The target is a DUF493 domain-containing protein from Myxococcota, or possibly one domain of it: MAQSTRRAPERELIESQHEFPGEYLIKAFGPASATFREGAVAAARGAVGDRVSVSERLSSKGNSVCVTLVLQAQTVDEVIATYERLHELSELKLIL

The starting binder is an antibody Fv: VH: EVQLVESGGGLVQPGGSLRLSCAASGFTFSLYEMHWVRQAPGKGLEWVSAISGSEGSTYYADSVKGRFTISRDNSKNTLYLQMNSLRAEDTAVYYCARIKYHYGGASINFDVWGQGTLVTVSS VL: DIQMTQSPSSLSASVGDRVTITCQASQDIAGVLNWYQQKPGKAPKLLIYDASKLHTGVPSRFSGSGSGTDFTFTISSLQPEDIATYYCQQVWDDPWTFGQGTKVEIK

A model of the two together, with the target as the first chain:
Amino acid sequence: MAQSTRRAPERELIESQHEFPGEYLIKAFGPASATFREGAVAAARGAVGDRVSVSERLSSKGNSVCVTLVLQAQTVDEVIATYERLHELSELKLIL
Amino acid sequence: EVQLVESGGGLVQPGGSLRLSCAASGFTFSLYEMHWVRQAPGKGLEWVSAISGSEGSTYYADSVKGRFTISRDNSKNTLYLQMNSLRAEDTAVYYCARIKYHYGGASINFDVWGQGTLVTVSS
Amino acid sequence: DIQMTQSPSSLSASVGDRVTITCQASQDIAGVLNWYQQKPGKAPKLLIYDASKLHTGVPSRFSGSGSGTDFTFTISSLQPEDIATYYCQQVWDDPWTFGQGTKVEIK
């Protein structure tokens, strides 16, 4: 079960608001550990392979990170798969 | 047309209880995370509580934790806030608000608000 | 908690003036920031999300900018109907917090 305080939107909302194929951003928040950061990237790559661009931004104290995943998603199923894999990360704090 | 309409506000003594309702229409209520945000007279906005769409996960500000309970009835398109052990500092206009998830921007905001309902806690 | 500090607390300006409001976060929130308008006696209304993106139906005289900790909200030409209190809001971390508000009045 995910530990995040915010959940991803429901599938129907994604489908009603986004055309596929298309760009889809996800922000994953957690500790600034290699385990979390690499896990977030692996979650996206498990769903879309190389069709993801990654950037990171540390909190001002350096203890937390926002990993931004820019998916070139072909279907809503790829987005849902990415969310599902991210929710499996034990250190996940929040997804946007 | 998307609408949120709060009701149930009123005058109550300290230690008392009150239940607020928020009637939703014009959208598929069960899909949306819903929030309560309050505003004390002459003051700014303060987040109070949230509840997820279908899963029912709940979240509370520390100032209300243990005293307030957020709930929803998706079959009636209605959001609730049960307020117990009310204090003078709970006096505010209470708004219900709908979350908008901005696809492709990884951002979130309150895109629809109700008109608010006034709760006054006074001896 | 992330504190959001707006400046100024209030201002008076003439119709047609450029109005600028600032919002400072107590920590880096990247661009995860919203702006709301609240007219007297009314509920808040979303104007700007993600620091700079206009909500549907919002007039183009409203704009926002900034990233990190320092954010700016601008009304390029103040109109009488813009009399309101304006709030910034961060959604980076729980609890989500609002600035204290900036009251805008017409001279």

Residues are numbered sequentially along each chain, not by an antibody scheme. All structures and binding effects described here are computed, not measured.

The site spans two parts of the target. An N-terminal loop and helix, including Arg7, Glu10, Glu12 and Leu13, face the heavy chain. A group of strands presents Leu25, Lys27 and Leu96 to CDR-H3, and Phe29 and Arg57 to the light chain.

## Variant 1

With heavy-chain G105W and light-chain D28Y+V32A, the design ranks far worse than the start. The original residues, in CDR-H3 and CDR-L1, only graze the target, heavy-chain Gly105 lying by target Leu25 and Lys27. Tryptophan may not fit where glycine does, but the variant cannot be placed reliably, so the cause remains open.

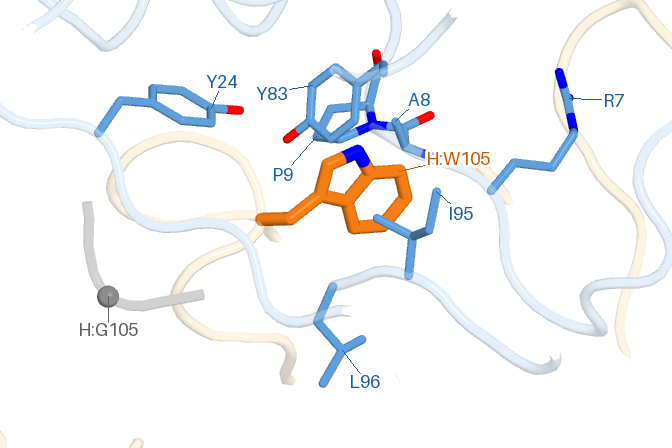
Heavy-chain G105W laid onto the earlier pose, with the old residue gray, the new one orange and target residues including Tyr24 and Leu96 blue. Here and below, any dashes link polar atoms that lie close in one sampled model; the text counts only contacts that most of the models share.

## Variant 2

Light-chain Q27T+W96E leaves the ranking about level, and the start remains the running best. Position 27 of CDR-L1 has no lasting contact either way, while glutamate in CDR-L3 gives up tryptophan's packing against target Arg6. The pose shifts, and a new contact between heavy-chain Tyr101 and target Leu13 may help offset the losses.

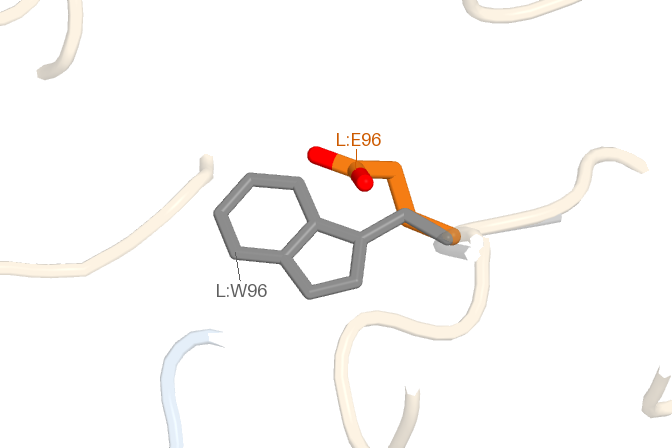
Light-chain W96E, with the old binder laid onto the new pose and no target residue near enough to draw.

## Variant 3

Heavy-chain Y32S+Y103F ranks about the same as the start and is not kept. Serine in CDR-H1 loses tyrosine's contact with target Leu13. As the pose moves, the CDR-H3 ring leaves target Ile14, Gln17 and Tyr24 for His18, apparently exchanging one arrangement for a comparable one.

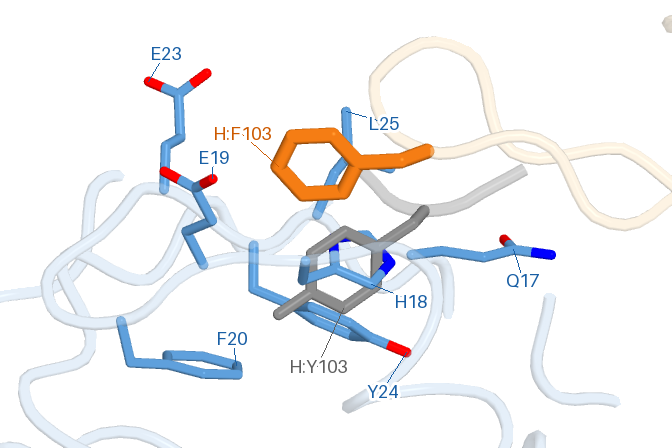
Heavy-chain Y103F beside target Gln17, His18 and Tyr24.

## Variant 4

Light-chain A30F is predicted to stabilize the complex and becomes the running best. Alanine in CDR-L1 merely brushes target Arg57, whereas phenylalanine lies against target Phe29, Arg57, Leu58, Ser59, Ser64, Val65 and Cys66. The gain belongs to this mutation alone, probably because a broad nonpolar ring covers strand surface that a methyl group cannot reach.

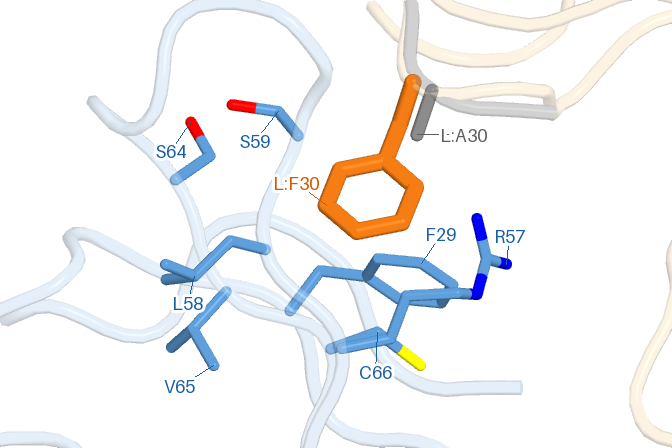
Light-chain A30F among target Phe29, Arg57 and Cys66, with the old binder laid onto the new pose.

## Variant 5

On adding heavy-chain L31Y and light-chain G31D, the modelled interface improves, and both are carried forward. In CDR-H1, leucine touches target Glu10 and Glu12, while tyrosine lies along the helix at Glu12, Leu13 and Ser16. In CDR-L1, aspartate replaces an unengaged glycine and forms a salt bridge with target Arg57. Either helix coverage or charge pairing could account for the gain.

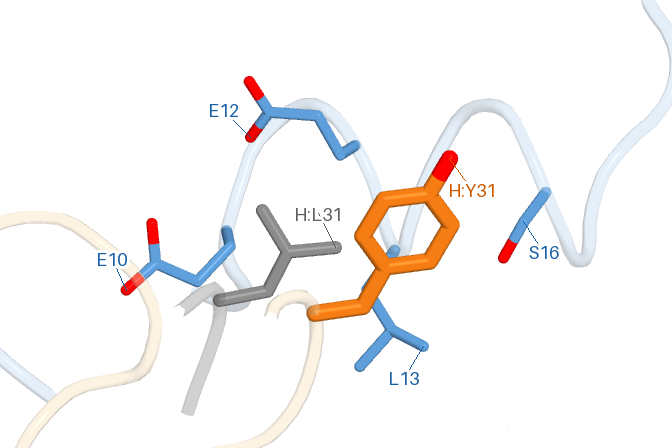
Heavy-chain L31Y with target Glu10, Glu12, Leu13 and Ser16.

## Variant 6

Heavy-chain Y59D+Y103L+G105D ranks better, and all three mutations join the running best. Asp59 in CDR-H2 turns a glancing contact with target Gln3 into packing. In CDR-H3, Leu103 settles against target Pro9 and Tyr24, whereas the tyrosine by now only skims target Leu25. Heavy-chain Asp105 replaces glycine's faint contacts with a hydrogen bond from its backbone to target Lys27. The loop seems better seated, although the contributions cannot be separated.

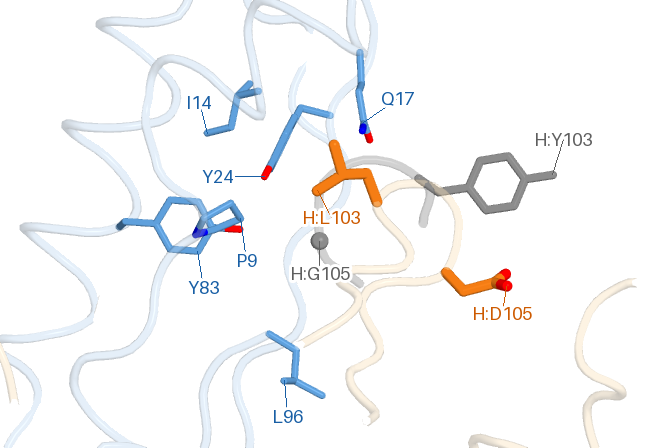
Heavy-chain Y103L+G105D near target Pro9, Tyr24 and Leu96.

## Variant 7

The modelled interface deteriorates with heavy-chain Y32F+S54D+Y101T. Phe32 in CDR-H1 still meets target Leu13 but, lacking the hydroxyl, loses the hydrogen bond to Gln17. Asp54 in CDR-H2 loses the backbone bond to target Glu10, perhaps through charge repulsion. Thr101 in CDR-H3 gives up tyrosine's packing along target Arg7, Ala8 and Pro9. Any of these losses could matter.

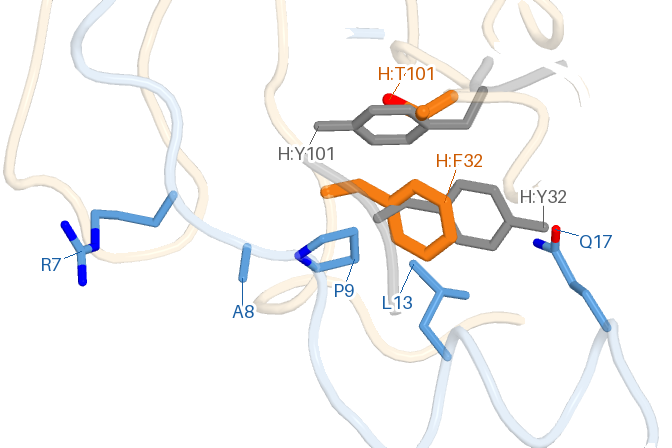
Heavy-chain Y32F+Y101T with target Arg7, Ala8, Pro9, Leu13 and Gln17.

## Variant 8

Light-chain F30E+W96R is predicted to destabilize the complex greatly. Glutamate forms a salt bridge with target Arg57 but retains only Phe29 and Ser59 as packing partners. Arginine loses tryptophan's contact with target Arg7, a like-charged residue. The new ion pair appears to be poor compensation for the aromatic packing.

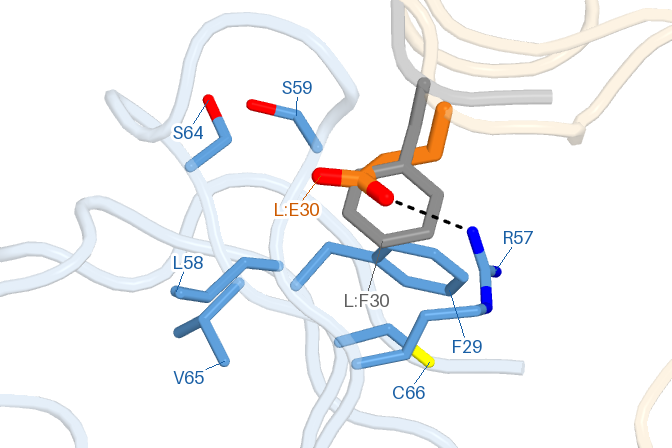
Light-chain F30E beside target Phe29, Arg57 and Ser59.

## Variant 9

On its own, light-chain F30L ranks worse. Leucine keeps target Arg57, Ser59, Val65 and Cys66 but loses Phe29, Leu58 and Ser64. This suggests that the patch rewards the size and flatness of the ring as well as its hydrophobicity.

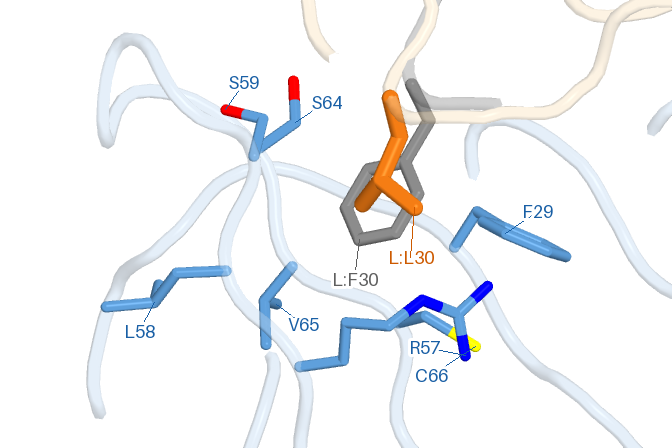
Light-chain F30L with target Phe29, Arg57, Val65 and Cys66.

## Variant 10

With light-chain F30V+W96R, the modelled interface deteriorates sharply. The short valine reaches only target Phe29, Ser59 and Ser64, and arginine again forfeits the packing against target Arg7. Because W96R is never tested alone, its share of the damage is unknown.

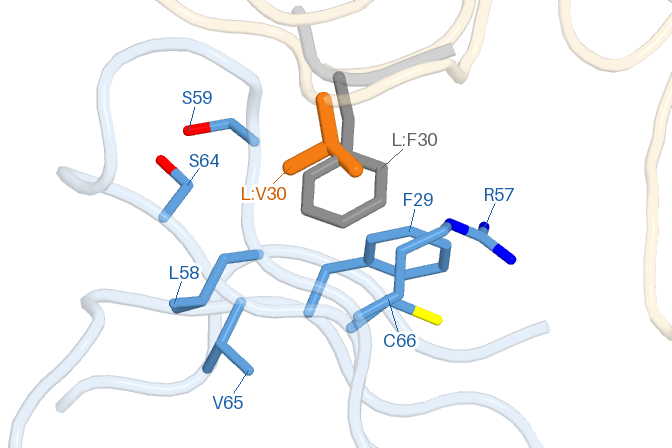
Light-chain F30V near target Phe29, Ser59 and Ser64.

## Variant 11

Heavy-chain E33M+S57N is predicted to destabilize the complex. Methionine in CDR-H1 trades glutamate's salt bridge with target Arg7 for packing against Thr5 and Arg6. Position 57 of CDR-H2 has no persistent contact before or after, making the lost charge pair the likelier cause.

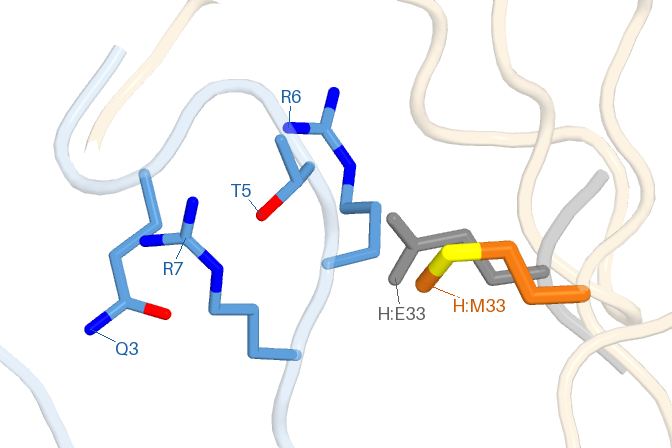
Heavy-chain E33M beside target Thr5, Arg6 and Arg7.

## Variant 12

Heavy-chain Y32M combined with light-chain F30L ranks worse. Methionine preserves the contact with target Leu13 but not the hydrogen bond to Gln17. Leucine again covers only part of the ring's patch, here missing target Arg57 and Leu58. Since F30L is unfavorable by itself, the methionine's effect is uncertain.

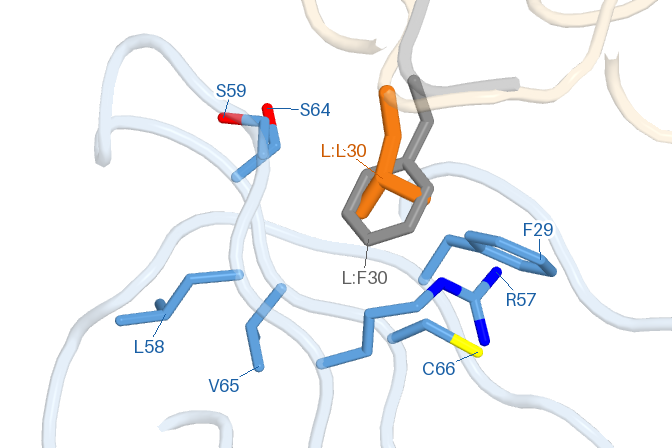
Light-chain F30L with target Phe29, Arg57, Leu58 and Ser64.

## Variant 13

Light-chain F30D+V32P ranks far worse. Aspartate pairs with target Arg57 but packs only against Phe29. Proline keeps valine's contact with target Leu94, loses that with Phe29, and may constrain the CDR-L1 backbone. As with glutamate, an acid seems ill suited to replace the ring.

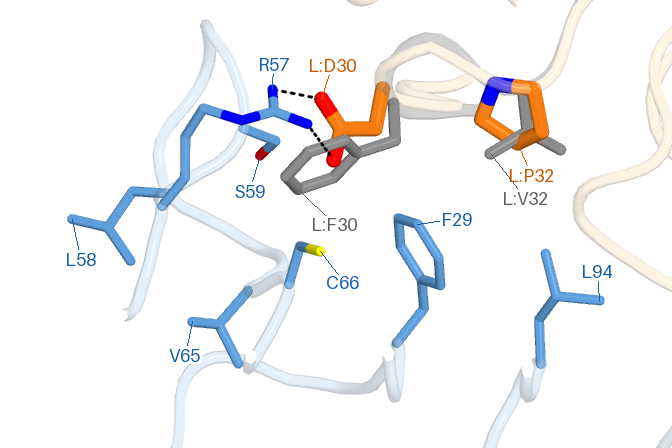
Light-chain F30D+V32P among target Phe29, Arg57 and Leu94.

## Variant 14

Under heavy-chain S57V+I108Y, the modelled interface deteriorates. Position 57 of CDR-H2 remains unengaged. In CDR-H3, tyrosine keeps isoleucine's contact with target Leu96 but exchanges Arg7 for packing and a hydrogen bond with Arg6. The pose shifts, possibly to accommodate the larger side chain, and polar contacts are both made and broken, with heavy-chain Glu33 losing target Arg7.

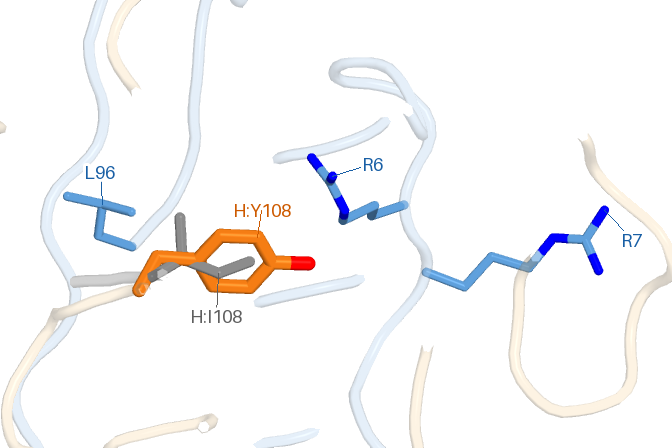
Heavy-chain I108Y with target Arg6, Arg7 and Leu96.

## Variant 15

Heavy-chain S30L with light-chain D28R is predicted to destabilize the complex. Leucine in CDR-H1 loses serine's marginal contact with target Glu10, and arginine in CDR-L1 hydrogen-bonds to target Ser60 instead of Ser59. These small changes do not clearly explain the result, though CDR-H3 also loses contacts with target Ala8 and Pro9.

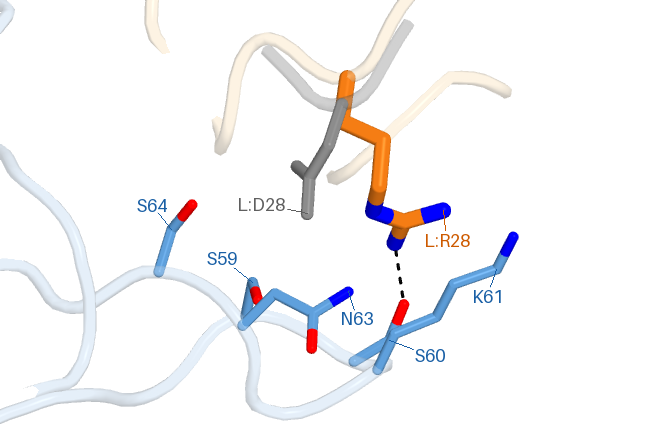
Light-chain D28R beside target Ser59, Ser60 and Lys61.

## Variant 16

With heavy-chain S54K+I99L, the modelled interface improves, giving a new running best. Lysine in CDR-H2 retains serine's backbone hydrogen bond to target Glu10, packs against Glu10 and Glu12, and forms a salt bridge with Glu12. Leu99 in CDR-H3 just grazes target Arg7, where isoleucine has no regular contact. A long cationic side chain beside these acids is the more plausible source of the gain, though it is not isolated.

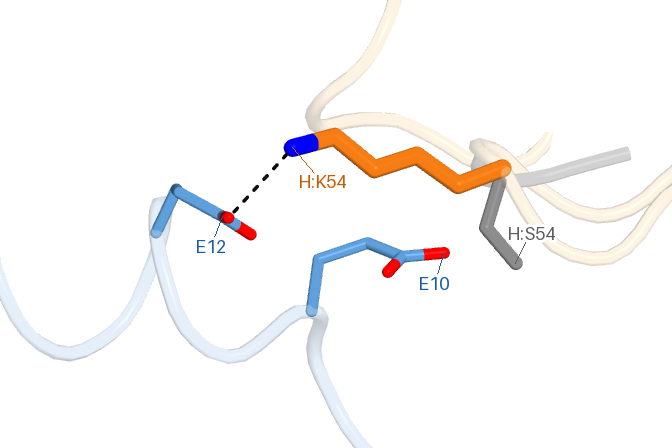
Heavy-chain S54K with target Glu10 and Glu12.

## Variant 17

Light-chain D28G ranks about level with the running best and is not adopted. Glycine gives up aspartate's hydrogen bonds to target Ser60, and heavy-chain Asp105 loses its backbone bond to target Lys27. Such bonds may contribute little on balance, since water can satisfy the same groups.

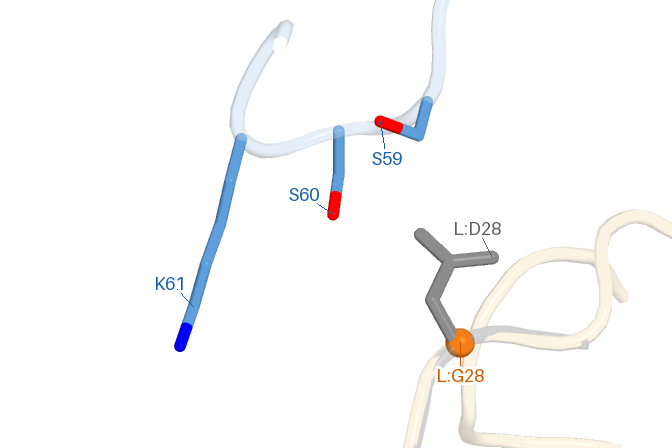
Light-chain D28G near target Ser59, Ser60 and Lys61.

## What the target wants

The overall best is variant 16, which ranks far better than the start and has a confidently predicted interface. It carries heavy-chain L31Y+S54K+Y59D+I99L+Y103L+G105D and light-chain A30F+G31D.

Its sequence is: VH: EVQLVESGGGLVQPGGSLRLSCAASGFTFSYYEMHWVRQAPGKGLEWVSAISGKEGSTDYADSVKGRFTISRDNSKNTLYLQMNSLRAEDTAVYYCARLKYHLGDASINFDVWGQGTLVTVSS VL: DIQMTQSPSSLSASVGDRVTITCQASQDIFDVLNWYQQKPGKAPKLLIYDASKLHTGVPSRFSGSGSGTDFTFTISSLQPEDIATYYCQQVWDDPWTFGQGTKVEIK

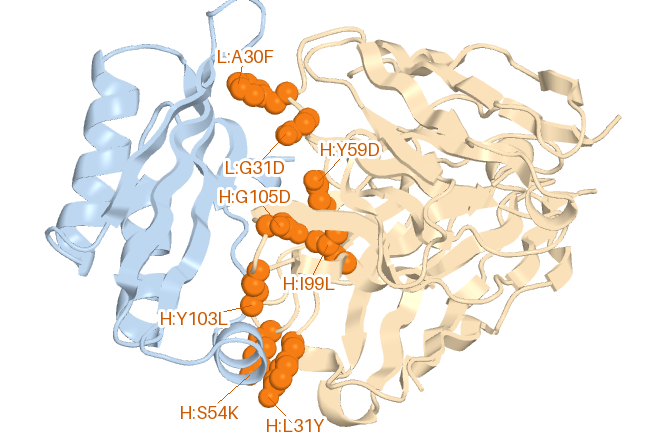
The whole final complex, with the target pale blue, the binder pale orange and side chains that differ from the start as orange spheres.

The predictions most clearly favor phenylalanine at light-chain position 30, spread over the target patch around Phe29, Arg57 and Cys66. Further packing comes from CDR-H3, with Tyr101 along target Arg7 to Pro9, Leu103 against target Pro9 and Tyr24, and Ala106 and Ile108 against target Leu96. Heavy-chain Tyr31 and Tyr32 cover the helix at target Leu13.

Around this packing, the favored designs place complementary charges: heavy-chain Lys54 by target Glu12, heavy-chain Glu33 by target Arg7, and light-chain Asp31 by target Arg57. Support for these pairs comes from combined mutations and is therefore less direct.

The predictions argue against smaller or acidic residues at light-chain position 30. More tentatively, they disfavor bulky aromatics at heavy-chain positions 105 and 108, an acid at heavy-chain position 54 and arginine at light-chain position 96. They favor salt bridges added beside aromatic packing over those that replace it.